Changing a minibinder against a DUF484 family protein

The target is a DUF484 family protein from Acetobacteraceae.

Target sequence: MTLLPQTEEEDEAERIAAWLAARPHFLAERPALYRRLEPPRRVHGERLADHMAAMLAAERHALRDTARAARSGDSLATRVQGAVLALIGSHDPAETIALEWPTLLGLDSVALAAEGLPRRHIRPLRPGVVGRLLLPGRHLLLRDRGAAGLPDDSALHGEMAPLVTRDALLRLPGTGLLALGTREPALLPAQGSGRALDFLARAAATALAPRGGEAAAP

Starting binder sequence: GKTPEEIEREFKEAILERARELIAKGDTSTPILNLIEMIYLLAENAPYFTPDFREEVVEKIEKLVEAAS

This is the structural model for those sequences.
Amino acid sequence: MTLLPQTEEEDEAERIAAWLAARPHFLAERPALYRRLEPPRRVHGERLADHMAAMLAAERHALRDTARAARSGDSLATRVQGAVLALIGSHDPAETIALEWPTLLGLDSVALAAEGLPRRHIRPLRPGVVGRLLLPGRHLLLRDRGAAGLPDDSALHGEMAPLVTRDALLRLPGTGLLALGTREPALLPAQGSGRALDFLARAAATALAPRGGEAAAP
Amino acid sequence: GKTPEEIEREFKEAILERARELIAKGDTSTPILNLIEMIYLLAENAPYFTPDFREEVVEKIEKLVEAAS
């Protein structure tokens, strides 16, 4: 899967360009249903800044550990089905991916990342990192931690990086990247994972796609 | 595990429930469009879904939108 900048006002042009760069499929045609459903502007979800949010995060981590143990026997395709199902029901796709997909996929790390400034549930990457990690036209890379290690593992997997022995890097629109990491390579098999991971990445990209009425982006 | 029919039913039910939620909130913009795009993506994964899945689910969403207008 993906723009164009065309505005001549400098500040507005920069906001529009950043918004479009994060959403390379925005210009794709939409079904006729879109024409009947006028897109309203959507207020972004509120930040959760109290200790109640911290308690919910802790409970989610504990649930992930239990579910991960129970799912270790399921095929990747089966685990991907569950992850996509949760995404469909989600009001905040980036949050679902960051907080629920590790448990649903049975992985130690699931991270959304993008070049640029930090955004909620999206890890910031330095400019050019996605291009170094994935060659042009490459949408999927499976890596094993070998003698050379895993390049950029801390930026992608955070505190889980030391445990990750196998990861999968999946290109998302713009400078986006979905990184999946595990201490157990059998959970992301070197052969046979391509179709399921391609489906997972495309589902994530679809759910994260730009909202049609937004005039500004961070 | 689950049969292909059970998987298809779960996805259909989740999609329609999400559509009802979005319509009830008056959020008929990009979230509905993303849901439609997801239906197309799911239809491309034929081992789990019948050939009529896309048409059936899109048609039901359209009816929900019409009923709410």
């Amino acid at each position: 899967m993906t723009l164009l900048p065309q505005t001549e006002e400098e500040d507005e042009a920069e906001r529009i360009a950043a918004w479009l760069a994060a959403r390379p499929h925005f210009l794709a045609e939409r079904p006729a249903l879109y024409r009947r459903l006028e897109p309203p502007r959507r207020v972004h979800g509120e930040r959760l800044a109290d200790h109640m949010a911290a308690m919910l995060a802790a409970e989610r981590h504990a649930l992930r550990d239990t579910a991960r143990a129970a799912r270790s026997g399921d095929s990747l395709a089966t685990r991907v089905q569950g992850a996509v199902l949760a995404l469909i029901g989600s009001h905040d796709p980036a949050e679902t991916i960051a907080l629920e997909w590790p448990t649903l996929l049975g992985l130690d790390s699931v991270a959304l990342a993008a070049e640029g400034l930090p955004r909620r549930h999206i890890r910031p990457l330095r400019p050019g990192v996605v291009g170094r990690l994935l060659l042009p036209g490459r949408h999927l890379l499976l890596r094993d931690r070998g003698a050379a290690g895993l390049p950029d593992d801390s930026a992608l997997h955070g505190e889980m990086a030391p445990l990750v022995t196998r990861d999968a890097l999946l290109r998302l629109p713009g400078t986006g990247l979905l990184a999946l990491g595990t201490r157990e390579p059998a959970l992301l098999p070197a052969q046979g994972s391509g179709r399921a991971l391609d489906f997972l990445a495309r589902a994530a990209a679809t759910a994260l796609a730009p909202r049609g009425g937004e005039a500004a982006a961070p | 595990g689950k049969t292909p029919e059970e998987i298809e039913r779960e996805f259909k039910e989740a999609i329609l429930e999400r559509a009802r939620e979005l319509i009830a909130k008056g959020d008929t913009s990009t979230p509905i469009l993303n849901l439609i795009e997801m239906i197309y993506l799911l239809a491309e994964n034929a081992p789990y879904f019948t050939p009529d899945f896309r048409e059936e689910v899109v048609e039901k969403i359209e009816k929900l939108v019409e009923a709410a207008s």

All structures and binding effects here are model predictions, so experiments might show something different.

1. Problem: The claim is that the binder change L33Y improves predicted binding over the starting design. Agree or disagree? Solution: Disagree; the two are about equal. Leu33, in the binder's second helix, has no steady target contact. The larger Tyr33 reaches target Gly212, but a glycine offers a ring little surface, which may be why nothing is gained. The starting design remains the current lead.

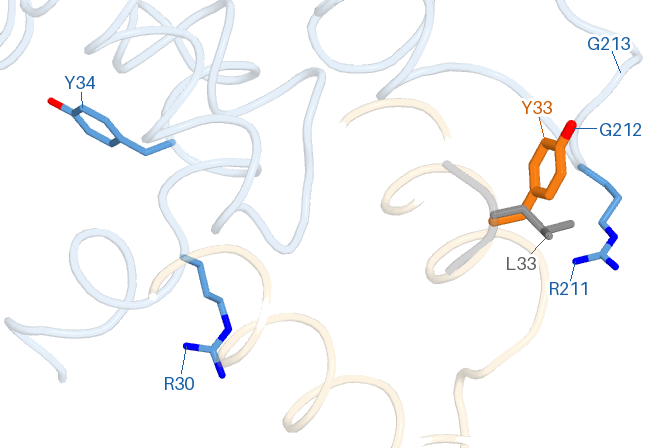
L33Y is shown near target Arg211, Gly212 and Gly213, with the old side chain gray, the new one orange and target residues blue. The close-ups each come from a single predicted structure, whose polar contacts are dashed; the text goes by what most predictions agree on, which may be fewer bonds.

2. Problem: Classify the predicted effect of L33Y+L42N+Y48F on affinity: enhancing, neutral or detrimental? Solution: Strongly detrimental. In the current lead, binder Leu42 rests against target Phe199, and binder Tyr48 hydrogen-bonds to target Gln81. Asn42 puts a polar amide at a hydrophobic contact, and Phe48 lacks the tyrosine hydroxyl. Either could hurt, but the candidate cannot be placed reliably on the target, so its contacts are unknown.

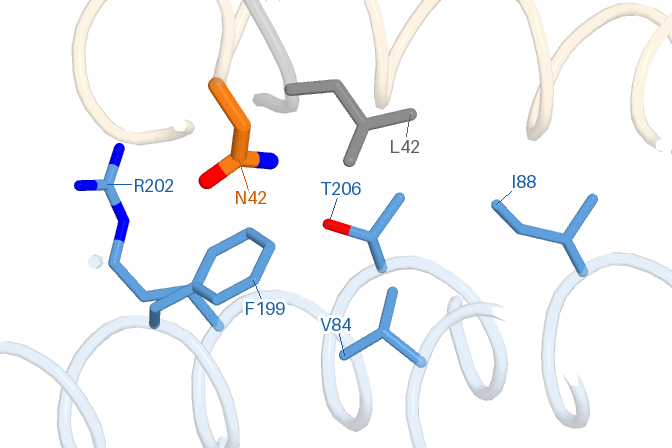
L42N is shown near target Val84, Ile88 and Phe199, with the candidate laid onto the earlier pose.

3. Problem: Before S29A goes on the order sheet, is it expected to hurt binding? Solution: Yes, predicted binding suffers badly. Ser29, in a binder loop, has no lasting target contact. Ala29 touches target Arg36 and Leu37, and the binder shifts position. The new contacts may reflect a poorer placement, though they do not explain so large a loss.

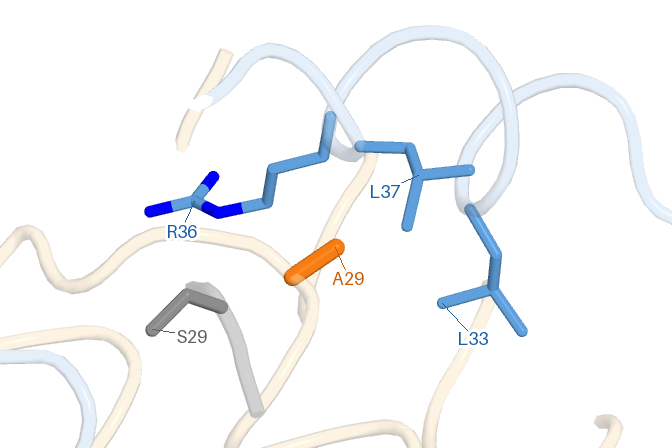
S29A is shown near target Leu33, Arg36 and Leu37, with the old binder laid onto the new pose.

4. Problem: Answer with up, down or flat: how does Y48H+R54M+V57A affect predicted binding? Solution: Down. Binder Tyr48 both leans on and hydrogen-bonds to target Gln81, whereas the shorter His48 only grazes it. Positions 54 and 57, in the binder's third helix, have no steady target contact before or after. The visible loss is at position 48, but this candidate cannot show which change is responsible.

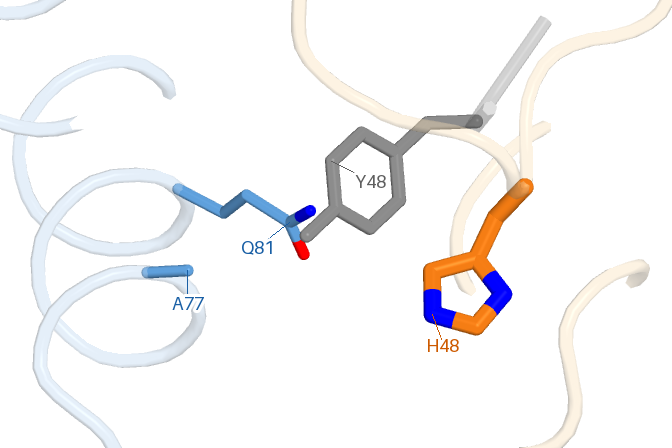
Y48H is shown beside target Ala77 and Gln81.

5. Problem: The claim is that I7M+T30A+N45G is a better predicted binder than the current lead. Agree or disagree? Solution: Disagree; it is predicted to bind worse. Binder Met7 keeps the contact Ile7 makes with target Gln81. Binder Ala30 loses threonine's hydrogen bond to the target Gly212 backbone and most of its contact with target Arg211, while binder Gly45 scarcely reaches target Phe199, the partner of Asn45. The pose also moves. Trimming both side chains plausibly loosens the fit.

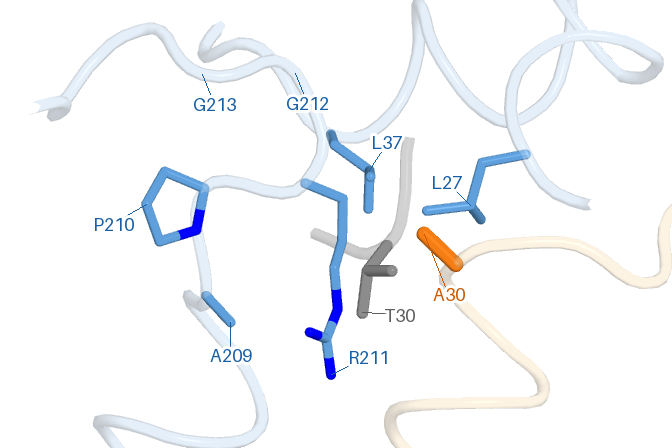
T30A is shown near target Pro210, Arg211 and Gly212.

6. Problem: Is Y48H alone predicted to be enhancing, neutral or detrimental? Solution: Enhancing, and this candidate becomes the current lead. Binder His48 again gives up the hydrogen bond and most of the packing with target Gln81, so local contacts do not explain the gain. A new hydrogen bond between binder Glu21 and target His91 may contribute. The loss in candidate 4 now seems to involve its other changes.

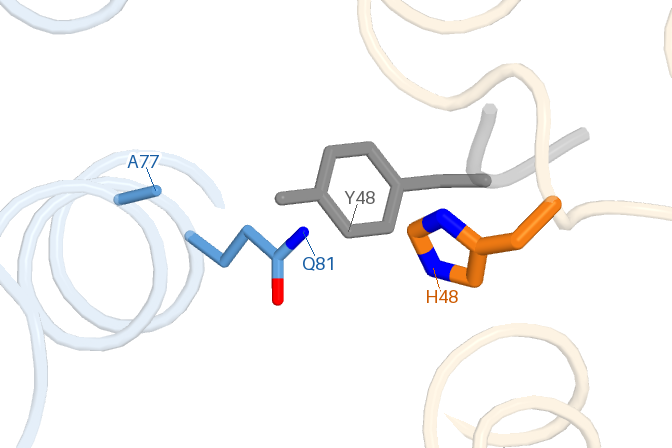
Y48H is shown with target Ala77 and Gln81.

7. Problem: Before F11M+R18W+T30Y is ordered, should it be expected to hurt binding? Solution: Yes, predicted binding suffers. In the binder's first helix, Phe11 lies against target Gln81, Val84, Leu85 and Ile88, and Arg18 hydrogen-bonds to target His91 and the Ser90 backbone. Met11 and Trp18 keep none of this. In a shifted pose, binder Tyr30 bonds to the backbone of target Pro210, whereas Thr30 bonds to that of Arg211. That exchange probably cannot repay the first helix's losses.

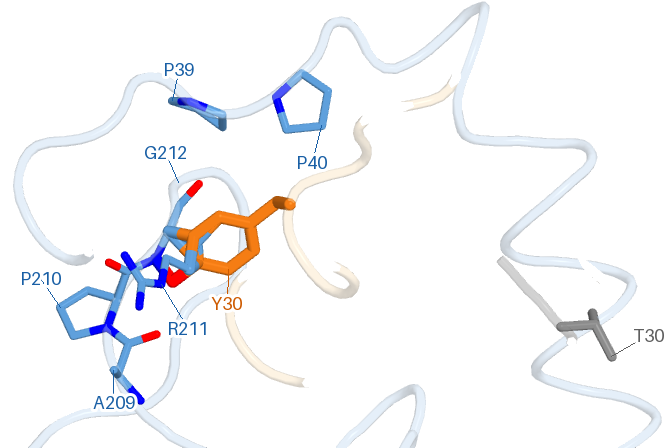
T30Y is shown near target Pro210 and Arg211, with the old binder laid onto the new pose.

8. Problem: Up, down or flat: where does R54M send predicted binding? Solution: Far down. Neither Arg54 nor Met54 of the binder holds a steady target contact, so the contacts offer no explanation. Arginine might support the binder's own fold or charge balance. The result makes R54M a plausible cause of the loss in candidate 4.

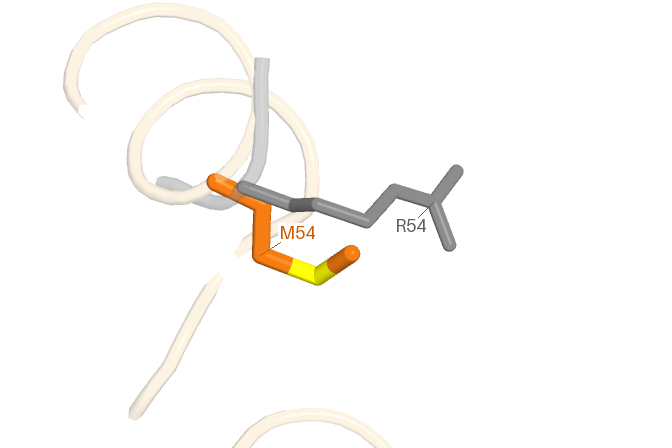
R54M is shown with the old binder laid onto the new pose and no target residue close enough to draw.

9. Problem: The claim is that T50S+E56Q+E59K beats the current lead in predicted binding. Agree or disagree? Solution: Agree, by a wide margin; it becomes the current lead, retaining Y48H. None of the replaced residues has a steady target contact. Now binder loop residue Ser50 hydrogen-bonds to target Gln81 through both backbone and side chain, and third-helix Gln56 meets target Leu85, while Lys59 stays free. The binder shifts: its Phe11 leaves target Gln81, Val84 and Leu85, its Asn34 bonds to the target backbone at Thr206 and Ala207, and its Leu42 reaches target Ile88. Less negative charge may help the third helix settle against the target, but no single change can take the credit.

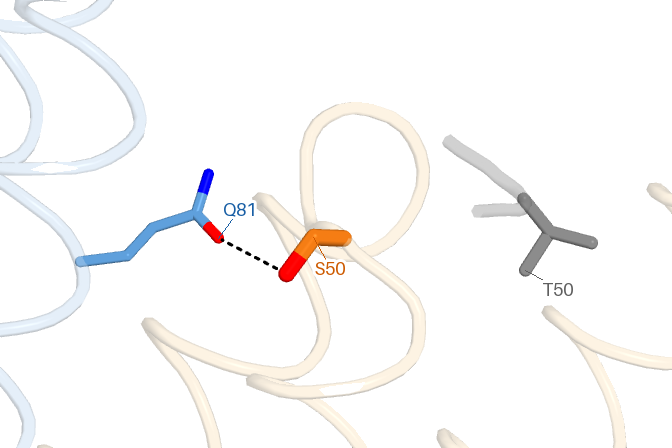
T50S is shown beside target Gln81, with the old binder laid onto the new pose.

10. Problem: Classify L41N+Q56S+L64R by computed affinity: enhancing, neutral or detrimental? Solution: Severely detrimental. Binder Leu41 nestles against target Phe199, Arg202 and Ala203, and Asn41 loses these contacts. Binder Leu64 covers target Ile88 and Gly89, whereas Arg64 only brushes the glycine. Binder Ser56 still meets target Leu85. Putting polar or charged groups in place of the leucines is the likely cost.

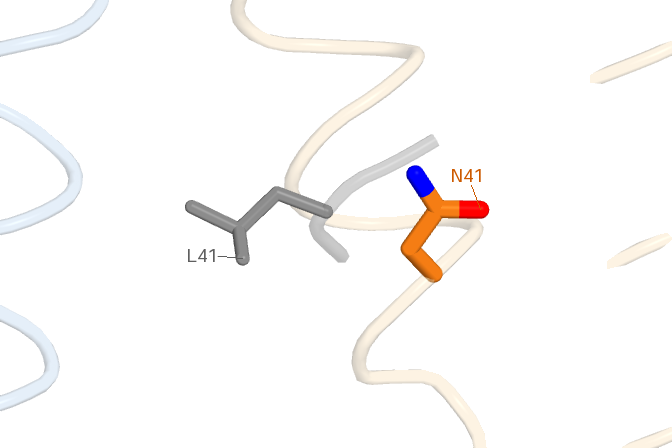
L41N is shown with the old binder laid onto the new pose and no target residue near enough to draw.

11. Problem: Before M38E+L41F+F53L joins the order, is it predicted to harm binding? Solution: Yes, greatly. In the current lead, binder Met38 contacts target Ala203 and Thr206, binder Leu41 sits by target Phe199, and binder Phe53 lies against target Gln81 and Leu85. The candidate has no trustworthy pose to compare. Burying a charged glutamate at position 38 could be costly, though the other changes may contribute.

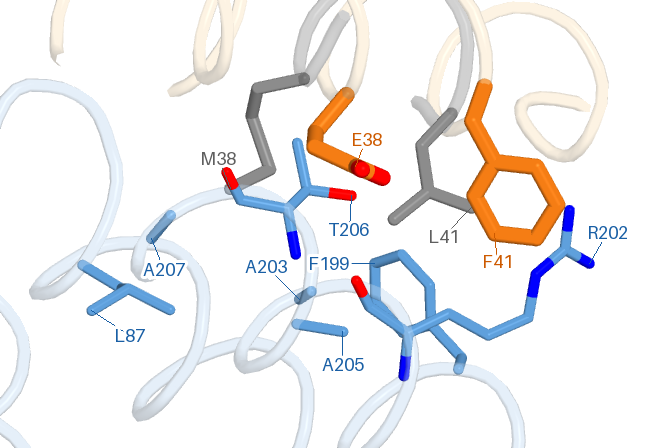
M38E+L41F is shown near target Phe199, Arg202, Ala203 and Thr206, with the candidate laid onto the earlier pose.

12. Problem: Does modelled binding go up, go down or stay flat with N34S+L41F+F53Y? Solution: Down. Binder Asn34 hydrogen-bonds to target Arg211 and the target backbone at Thr206, Ala207 and Ala209; the shorter Ser34 merely rests against Arg211. Binder Phe41 and Tyr53 keep their predecessors' partners, and Tyr53 adds a bond to the target Gln81 backbone. However, the salt bridge from binder Glu44 to target Arg202 disappears. The lost polar contacts may outweigh the gains.

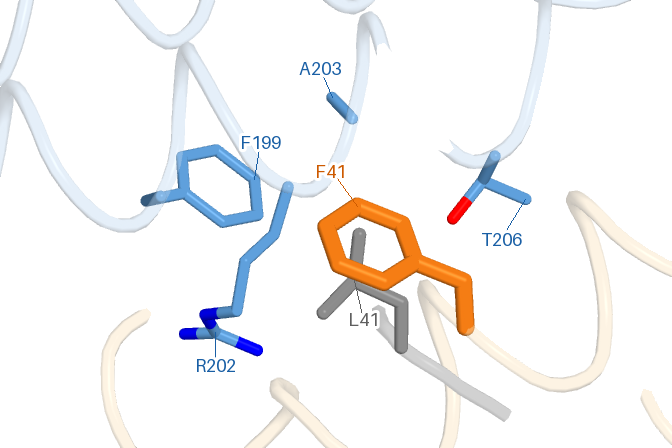
L41F is shown among target Phe199, Arg202, Ala203 and Thr206.

13. Problem: The claim is that G1M+H48Y+V57A improves predicted binding. Agree or disagree? Solution: Disagree; it is about equal, and the current lead stays. Binder position 1 remains out of contact. Binder Tyr48 reproduces the contacts His48 now makes with target Gln81 and Arg195, suggesting that either ring serves in this pose. Binder Ala57 loses most of valine's contact with target Ile88, without a net penalty in this combination.

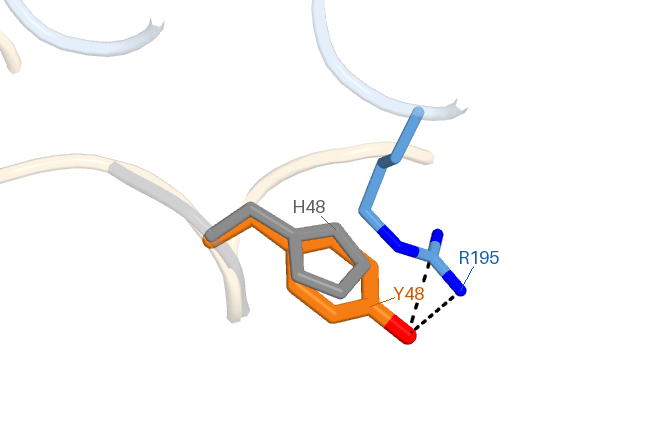
H48Y is shown beside target Arg195.

14. Problem: Is the expected effect of L41A+E44V+K60V on affinity enhancing, neutral or detrimental? Solution: Heavily detrimental. Binder Ala41 keeps target Arg202 but loses Phe199 and Ala203, and binder Val44 cannot form glutamate's salt bridge to that arginine. Binder Lys60 lies along target Ile88 and hydrogen-bonds to the backbone there and at Leu85, whereas Val60 hardly reaches either. The pose shifts, probably because packing and polar anchors weaken together.

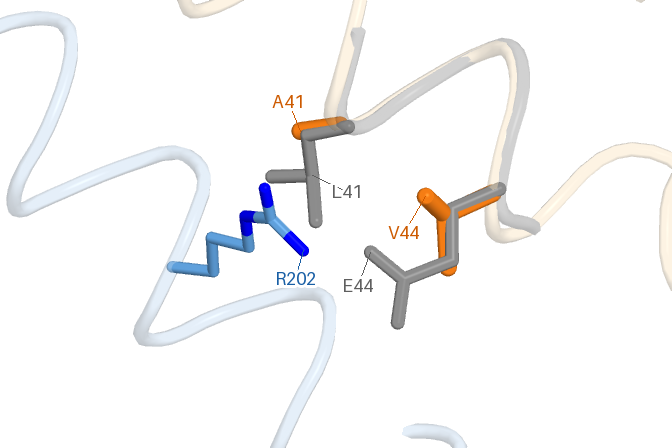
L41A+E44V is shown beside target Arg202, with the old binder laid onto the new pose.

15. Problem: Before E37A goes on the order sheet, is it predicted to hurt binding? Solution: No, it is essentially neutral, and the current lead stays. Binder Glu37 only skims target Thr206 and Arg211, as does Ala37, so this side chain seems to contribute little. Elsewhere, binder Thr30 gains a hydrogen bond to target Glu214, while binder Asn34 loses its bond to target Thr206.

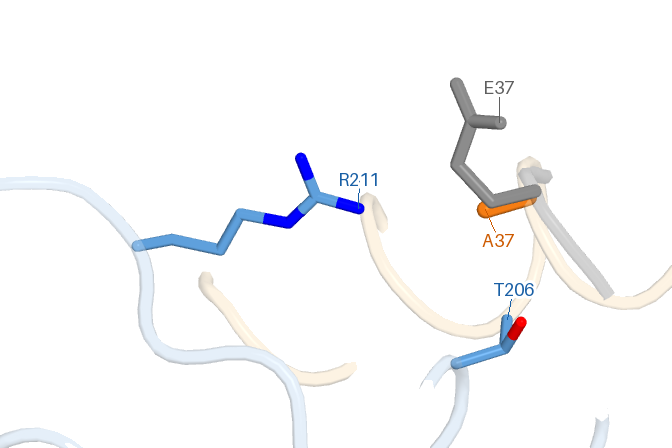
E37A is shown near target Thr206 and Arg211.

The best design overall is candidate 9, which carries Y48H+T50S+E56Q+E59K. It is predicted to bind far better than the start, and its interface is modelled with confidence.

Final binder sequence: GKTPEEIEREFKEAILERARELIAKGDTSTPILNLIEMIYLLAENAPHFSPDFREQVVKKIEKLVEAAS

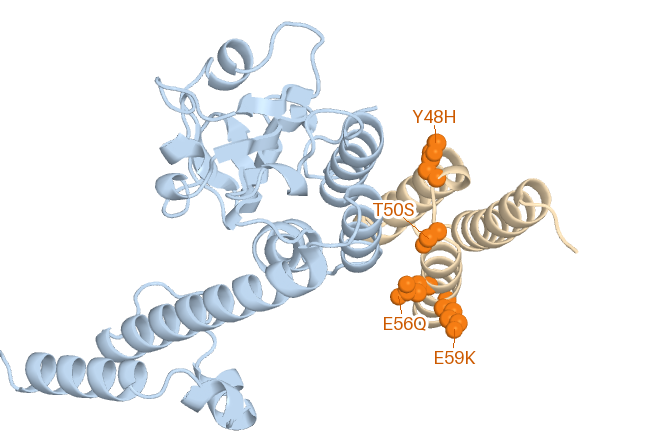
The final complex is shown with the target pale blue, the binder pale orange and side chains that differ from the start as orange spheres.

The predictions favor a hydrophobic center on the binder's second and third helices. Binder Met38, Leu41 and Leu42 cover the patch around target Phe199 and Ala203, while binder Phe53, Val57 and Leu64 cover target Leu85 and Ile88.

Around that center, they favor polar side chains that reach specific partners: binder Asn34 for the target backbone near Ala207, binder Glu44 for target Arg202, binder Ser50 for target Gln81, and binder Lys60 for the target backbone at Leu85 and Ile88. Histidine or tyrosine suits binder position 48, beside target Arg195, and binder position 37 tolerates alanine. The binder's Ser50, Gln56 and Lys59 are supported as a set.

The predictions disfavor polar or charged replacements in the hydrophobic center and shortened polar anchors, although that evidence comes from combined changes. They also strongly disfavor S29A and R54M, each tried alone on an earlier lead, so a binder residue without a steady target contact is not necessarily safe to change.